The target is glutathione transferase from Boreoeutheria: MCLSFRIDMYTEGIIDLYELFMCVLVTPDKKDTRMALIKDRRQNYYFPVFEKVLKSHGQDYLAGNKLSRADIHLVELLYCVEEVDASLLAAFPLLQALKTKISNLPNVKTFL

The starting binder is a nanobody, numbered sequentially along its chain: EVQLVESGGGLVQAGGSLRLSCVASGIIISHSPMAWYRQPPGNERDWVATIGRRLTADADSVKGRFTVSRDNAKNTLYLQMNSLEPEDTATYYCWDFYNDIWGQGTLVTVSS

A model of the two together, with the target as the first chain:
Amino acid sequence: MCLSFRIDMYTEGIIDLYELFMCVLVTPDKKDTRMALIKDRRQNYYFPVFEKVLKSHGQDYLAGNKLSRADIHLVELLYCVEEVDASLLAAFPLLQALKTKISNLPNVKTFL
Amino acid sequence: EVQLVESGGGLVQAGGSLRLSCVASGIIISHSPMAWYRQPPGNERDWVATIGRRLTADADSVKGRFTVSRDNAKNTLYLQMNSLEPEDTATYYCWDFYNDIWGQGTLVTVSS
């Protein structure tokens, strides 16, 4: 599986989750309904999959040792997740480490 | 209806600067990661920079020469391009990650 295809596949999974979390953030009056969707099996499958990818190759980034756009979008998602409910990341220490590493890169600037 | 309209492209000498704008309607740009991509002549569309709620990031290929920003009050995304090189010649597109919507593009030509 080529690098470009893997990056596209990761990005598609991130978009699916981002839609759920971002809807919670922008329309808080529907929070309970969206939290049920977030706890849906799709969200639970993607976080364990990304965690397993990082664990399996032991490198810093989703696609290996090189930063890609998928990592940036994943970290944006992880910030949204923390804003909604930080406990959702408790079982995923490699995702948390990725968020910290990406947030501290020289070509990445974080802000509130 | 969601629309993204890029502007600000043109012919510029190597070493020069240019600022691209992307005006959004039908969405609130602060609620979605927004990105700039570029398509060099005869090549695929490449990621340039992303601005989200919590971070900005730029691709290694632009190495901090480009700065993505947005003005939420004007619902406008910007790309400040400095130290332009002939290799930066491309059609530049803005992209709304959440809605998967592209603008029409604006052509940037960098002469040597």

Every structure and effect described here comes from a computer prediction rather than a measurement.

The first step swaps the binder's leucine 55 to tryptophan and phenylalanine 97 to isoleucine. Leu55, in the CDR2 loop, nestles against the target's Val75, Glu76, Val108 and Thr110, while Phe97, in CDR3, meets Ile14, Ile15, Tyr18 and His73. Under these swaps, predicted affinity moves downward. No reliable pose emerges, though tryptophan may be too bulky for leucine's place. The starting design remains the best design so far, and only improvements on it carry forward.

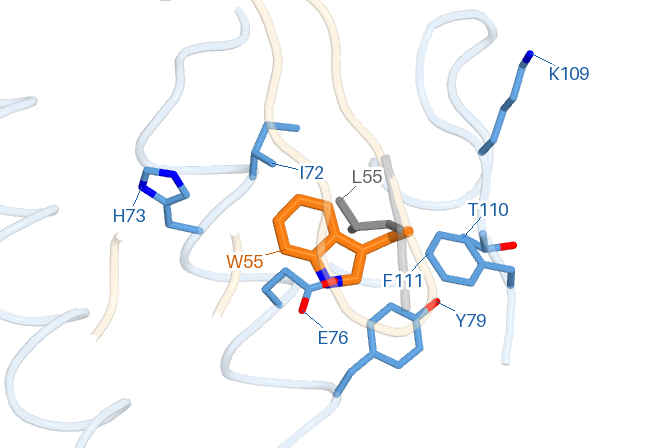
Leucine 55 to tryptophan is overlaid on the earlier pose near target Glu76 and Thr110, with the old side chain gray, the new one orange and target residues blue. In every panel, a dashed line is a polar contact in that particular model; the text follows the consensus of the predictions, so the two can differ.

Next come serine 32 to arginine, in CDR1, and tyrosine 98 to phenylalanine, in CDR3. Ser32 grazes the target's Tyr18, and Tyr98 rests on Tyr18, Glu19 and Met22. Following these swaps, the binder is expected to hold less tightly. Its placement is too uncertain to show why.

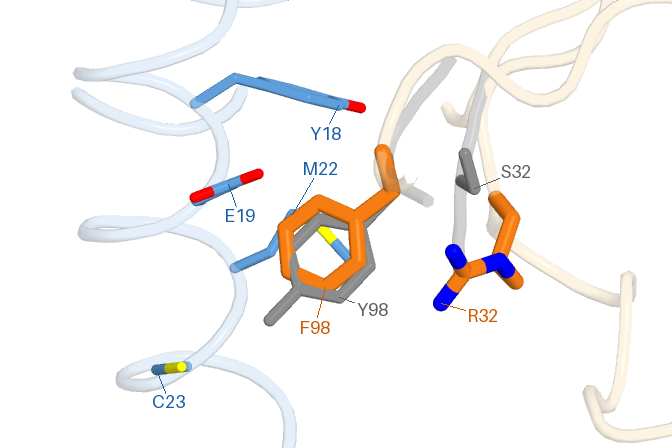
Serine 32 to arginine and tyrosine 98 to phenylalanine appear near target Tyr18, Glu19 and Met22.

Step three changes glycine 52 to tyrosine and leucine 55 to isoleucine. Gly52 brushes the target's Glu76 and Phe111, close to the largely hydrophobic patch that Leu55 covers. This variant's predicted binding is far weaker than the starting design's. There is no dependable pose, but a ring in place of glycine could crowd CDR2.

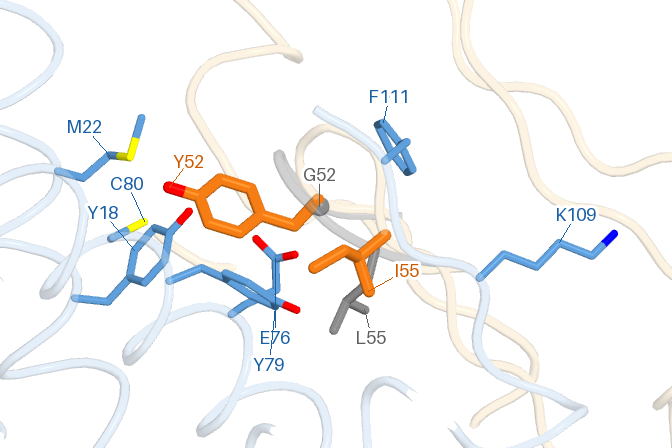
Glycine 52 to tyrosine and leucine 55 to isoleucine are overlaid on the earlier pose near target Glu76 and Phe111.

Step four swaps threonine 56 to glutamate and phenylalanine 97 to tyrosine. Thr56 pairs backbones with the target's Lys109 and touches Phe111, while Phe97 sits by Ile15, Tyr18 and His73. The pair improves predicted binding and carries forward. Glu56 adds a salt bridge to Lys109, while Tyr97 keeps Ile15 and His73 but leaves Ile14 and Tyr18. The opposite charges may help, though neither swap is tested alone.

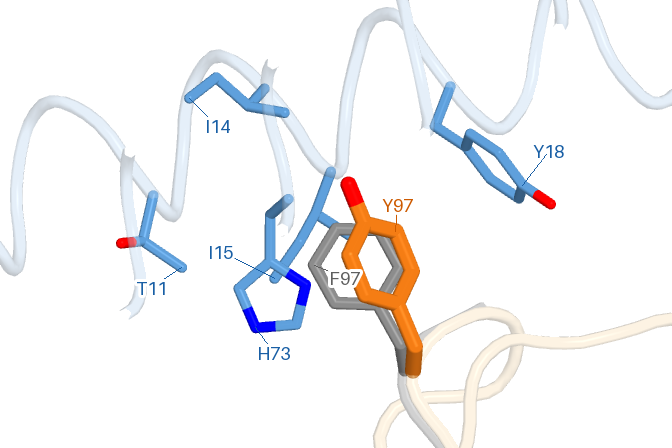
Phenylalanine 97 to tyrosine is shown with target Ile15, Tyr18 and His73.

Now CDR2 takes arginine 54 to asparagine and aspartate 58 to arginine. Arg54 lies against the target's Tyr79 and forms a salt bridge with Glu83, and Asp58 makes a backbone hydrogen bond with Asn107. The predicted call is reduced binding. The backbone bonds survive, but neutral Asn54 loses the salt bridge, a plausible cost.

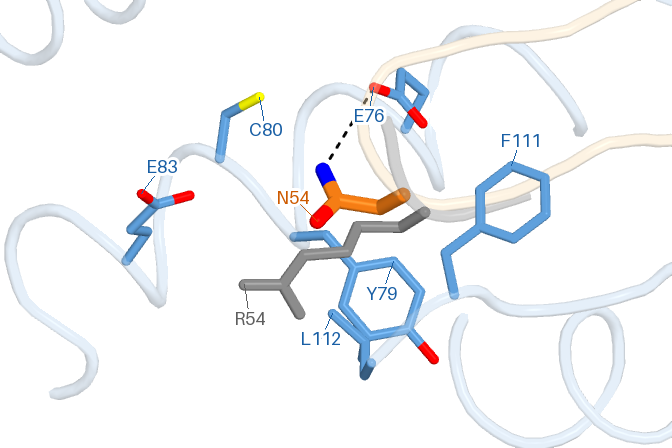
Arginine 54 to asparagine is shown with target Tyr79 and Glu83.

Step six changes arginine 53 to threonine and glutamate 56 to phenylalanine. Arg53 touches the target's Met22 and also pairs with Glu83, while Glu56 pairs with Lys109. What this does to modelled binding is weaken it greatly. The binder finds no clear pose, perhaps because both salt bridges go at once.

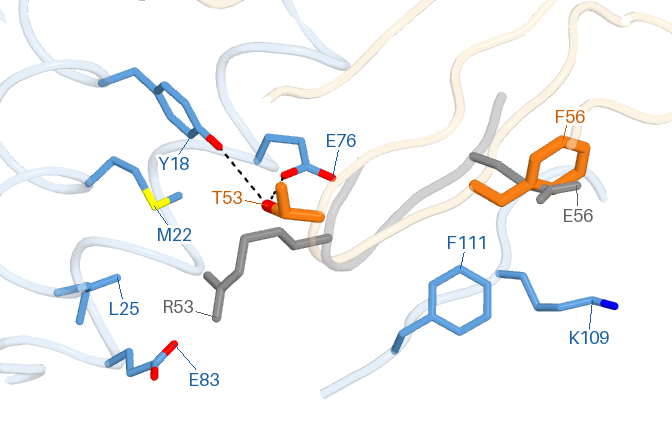
Arginine 53 to threonine and glutamate 56 to phenylalanine appear near target Met22, Glu83 and Lys109.

Next are histidine 31 to serine and arginine 54 to leucine. His31, in CDR1, only skims the target's Tyr18, whereas Arg54 engages Tyr79 and Glu83. Under these swaps, computed affinity falls sharply. With no trustworthy pose, the missing positive charge is only a suspect.

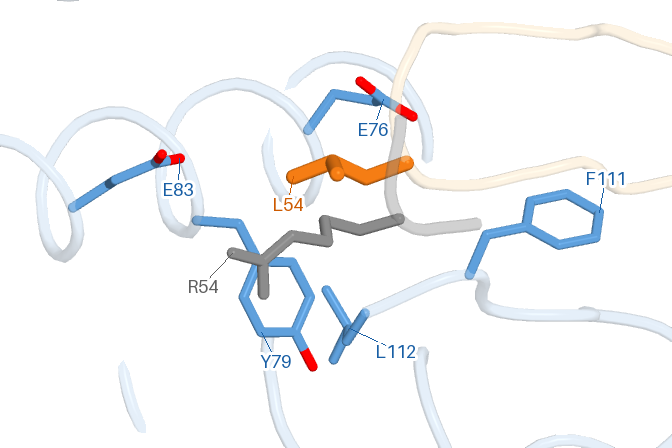
Arginine 54 to leucine is shown with target Tyr79 and Glu83.

Step eight pairs arginine 54 to leucine with alanine 57 to serine, changing a partner of the target's Glu83 and a small side chain resting on Ile72. Following this, the binder is predicted to hold far less tightly. The pose is again unresolved, but the repeated drop casts suspicion on the shared swap at 54.

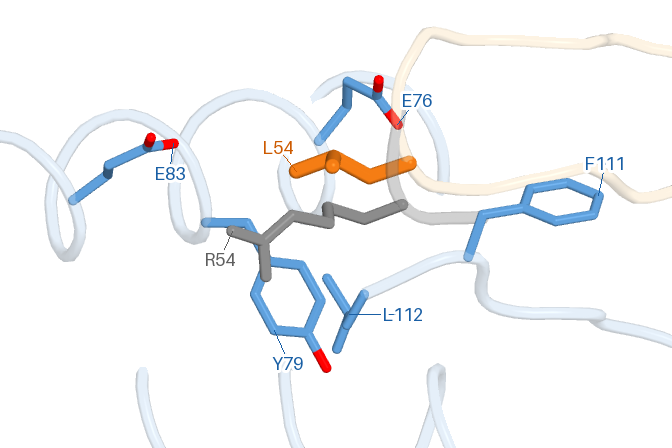
Arginine 54 to leucine appears among target Glu76, Glu83 and Phe111.

Step nine swaps proline 33 to glutamate and arginine 54 to glutamate. Pro33, in CDR1, leans on the target's Tyr18, and Arg54 faces Glu83. This variant's predicted binding is weaker than that of the best design so far. Glu33 gains a hydrogen bond to the target's His73 but lands near Glu76, and Glu54 lands near Glu83. Repulsion between like charges probably outweighs the gain.

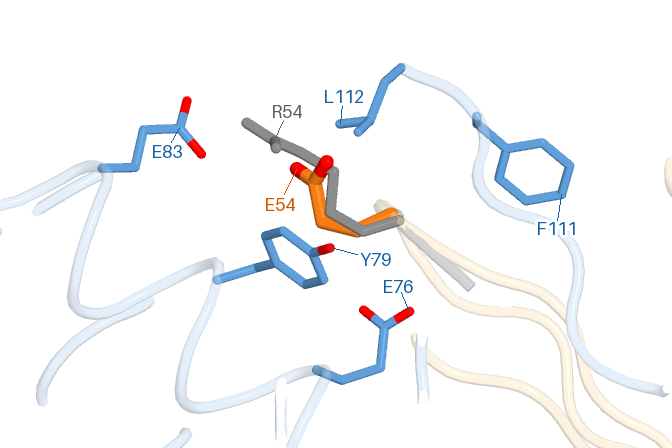
Arginine 54 to glutamate is shown with target Glu76 and Glu83.

Then come arginine 53 to tryptophan and arginine 54 to asparagine, replacing both partners of the target's Glu83. Together they weaken predicted binding severely. No convincing pose remains, which would fit a loop that relies on positive charge to settle on this acidic surface.

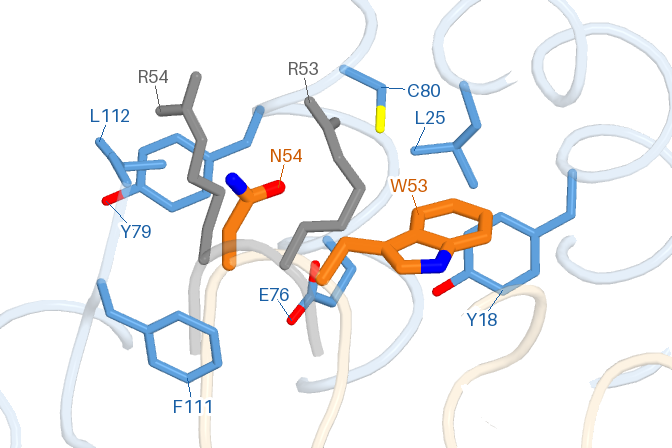
Arginine 53 to tryptophan and arginine 54 to asparagine appear near target Glu76, Tyr79 and Cys80.

Step eleven changes glutamate 56 to serine and tyrosine 97 to phenylalanine. Glu56 bridges to the target's Lys109, and Tyr97 touches Ile15 and His73. The predicted call is about the same binding, so neither swap is kept. Ser56 retains the backbone bond without the salt bridge, and Phe97 regains the target's Ile14 and Tyr18. Either the changes offset each other or the bridge matters little.

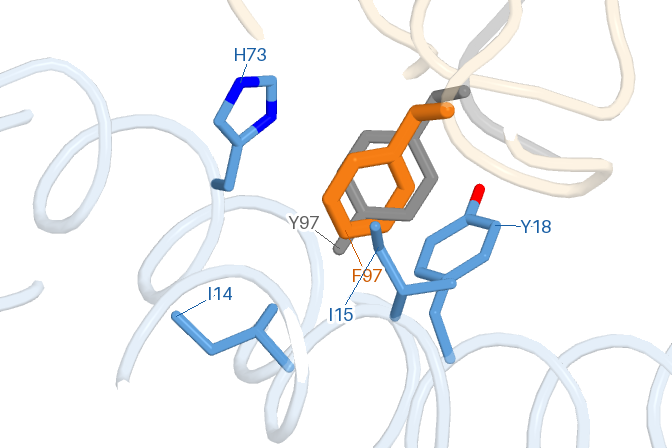
Tyrosine 97 to phenylalanine is shown with target Ile14, Ile15, Tyr18 and His73.

Step twelve swaps proline 33 to leucine, beside the target's Tyr18, and aspartate 58 to isoleucine, beside its Asn107. What this does to predicted binding is leave it roughly as is, and the best design so far stands. Leu33 extends to the target's His73 and Glu76, without a net gain for the pair. Ile58 still bonds to Asn107, probably because that contact uses the backbone.

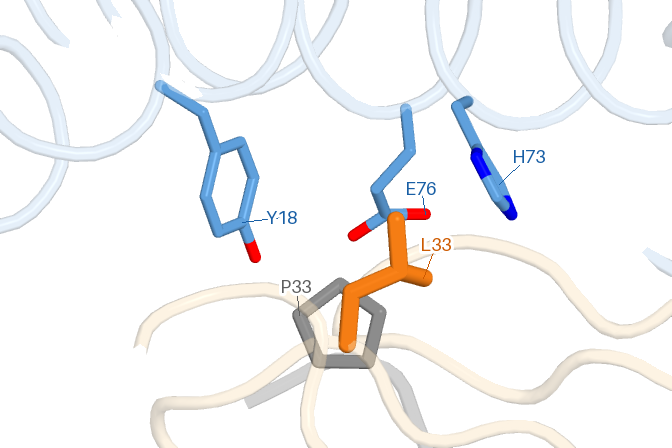
Proline 33 to leucine is shown with target Tyr18, His73 and Glu76.

CDR1 now takes histidine 31 to valine, proline 33 to methionine and alanine 35 to asparagine. His31 hardly reaches the target's Tyr18, Pro33 rests on it, and Ala35 has no lasting contact. Under these swaps, predicted affinity moves upward, and all three carry forward. Val31 meets the target's Met22 and Val26, Met33 spans Tyr18, His73 and Glu76, and Asn35 hydrogen bonds to His73. Fuller coverage of these helices likely helps, but the credit belongs to the group.

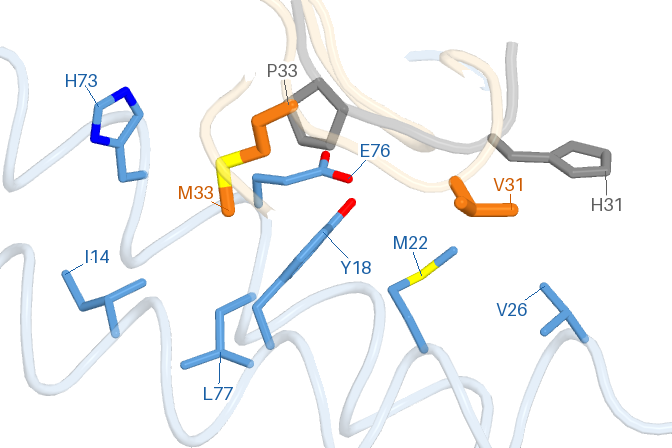
Histidine 31 to valine and proline 33 to methionine appear near target Tyr18, Met22, Val26 and His73.

Step fourteen changes arginine 54 to isoleucine and aspartate 58 to tyrosine, residues that engage the target's Glu83 and Asn107 respectively. Following these swaps, the binder is expected to hold less tightly. Both keep their backbone bonds, and Ile54 touches the target's Tyr79 and Leu112, but hydrophobic contact seems a poor substitute for the salt bridge.

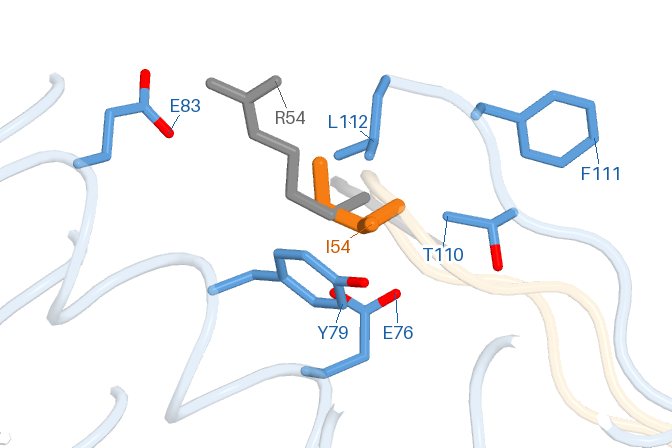
Arginine 54 to isoleucine is shown with target Tyr79, Glu83 and Leu112.

Next are methionine 33 to proline, asparagine 35 to alanine and glutamate 56 to threonine, each restoring a starting residue. Met33 and Asn35 both reach the target's His73, and Glu56 lies along Lys109 and Phe111. This variant's computed binding is far weaker than that of the best design so far. Pro33 touches only the target's Tyr18, Ala35 loses the hydrogen bond, and Thr56 keeps just its backbone link to Lys109 and its contact with Phe111. The losses may add up, and Val31 alongside Tyr97 appears unable to sustain the earlier gain.

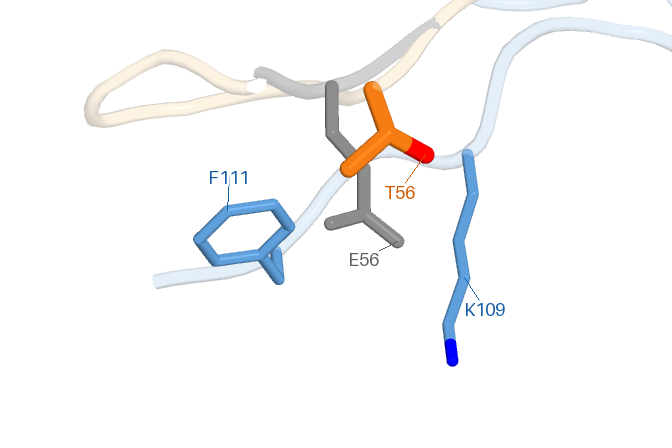
Glutamate 56 to threonine is shown with target Lys109 and Phe111.

Step sixteen swaps glutamate 56 to serine and tyrosine 97 to serine. Glu56 lies against the target's Lys109, and Tyr97 by now contacts Thr11, Ile14, Ile15 and His73. The pair improves predicted binding and is kept. Ser56 preserves the backbone pairing, and Ser97 hydrogen bonds to His73 as Asn35 lets go of it. The binder's Trp47 also gains the target's Leu67 and Ser68, and its Ile51 gains Phe111. Smaller side chains may let the whole binder seat better.

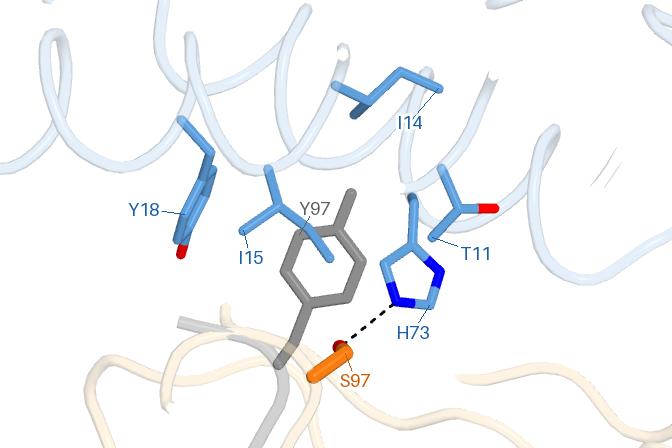
Tyrosine 97 to serine is shown with target Thr11, Ile15 and His73.

Step seventeen changes arginine 54 to leucine and leucine 55 to glycine. Arg54 holds the target's Tyr79 and Glu83, while Leu55 sits among Ile72, Val75, Tyr79 and Val108. The predicted call is greatly reduced binding. Leu54 retains only the target's Glu76, and Gly55 makes just glancing contact, so the loop probably loses both its charged and its hydrophobic hold.

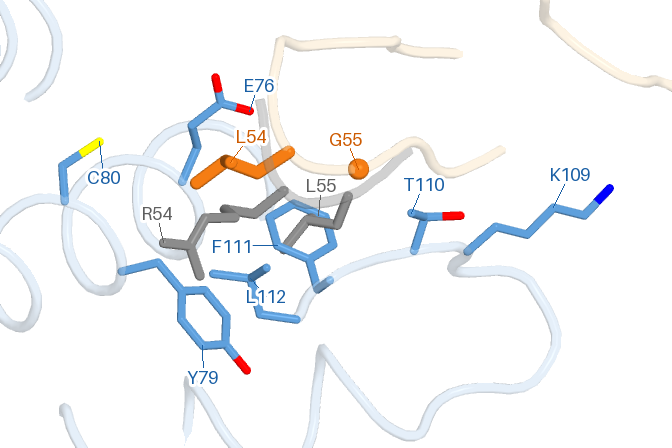
Arginine 54 to leucine and leucine 55 to glycine appear near target Glu76, Tyr79 and Thr110.

Step eighteen swaps arginine 53 to tyrosine, leucine 55 to glycine and tyrosine 98 to phenylalanine. Arg53 pairs with the target's Glu83, Leu55 covers the patch around Val75, and Tyr98 touches Tyr18 and Glu19. What this does to predicted binding is weaken it sharply. Tyr53 gains contacts with the target's Leu25 and Cys80 but trades the salt bridge for a hydrogen bond. Gly55 keeps only a backbone bond, and Phe98 loses the target's Tyr18. The uncovered patch is a likely contributor.

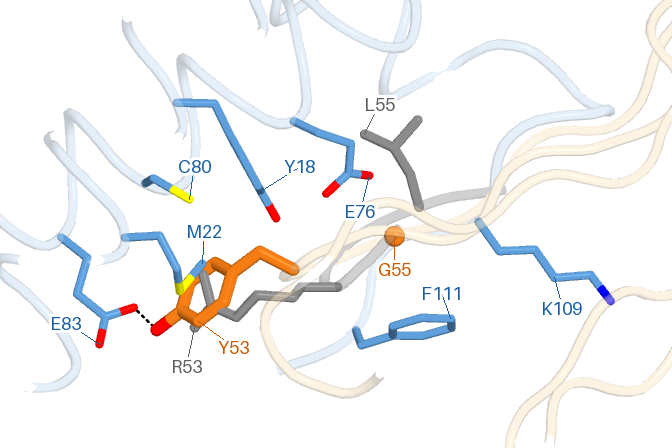
Arginine 53 to tyrosine and leucine 55 to glycine appear near target Met22, Glu76 and Glu83.

The best design overall comes from step sixteen and is predicted to bind far better than the start, with a confidently modelled interface. It carries Val31, Met33, Asn35, Ser56 and Ser97: EVQLVESGGGLVQAGGSLRLSCVASGIIISVSMMNWYRQPPGNERDWVATIGRRLSADADSVKGRFTVSRDNAKNTLYLQMNSLEPEDTATYYCWDSYNDIWGQGTLVTVSS

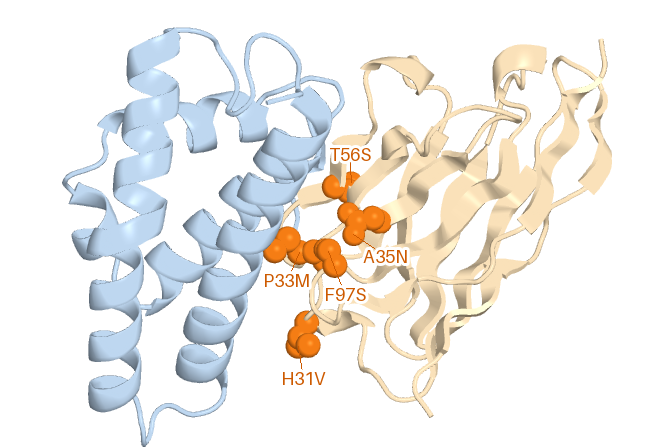
The final complex shows the target in pale blue and the binder in pale orange, with side chains that differ from the start as orange spheres.

Against this target, the predictions favor a CDR2 with arginines at 53 and 54 facing the target's Glu83, and leucine at 55 among its Ile72, Val75, Tyr79 and Val108. Every variant that alters one of these does worse, although always with more than one swap. Binder positions 56 and 58 work largely through backbone bonds and seem more tolerant.

Around that core, the predictions favor hydrophobic side chains at binder positions 31 and 33, reaching the target's Met22, Tyr18 and His73, and a small hydrogen bonding residue at 97, tested together with serine at 56. The binder's Tyr98 stays on the target's Tyr18 and Glu19, and its framework Tyr37 and Trp47 stay on Arg69. They argue against placing acids near the target's Glu76 or Glu83, removing either CDR2 arginine, and shrinking, enlarging or reshaping Leu55.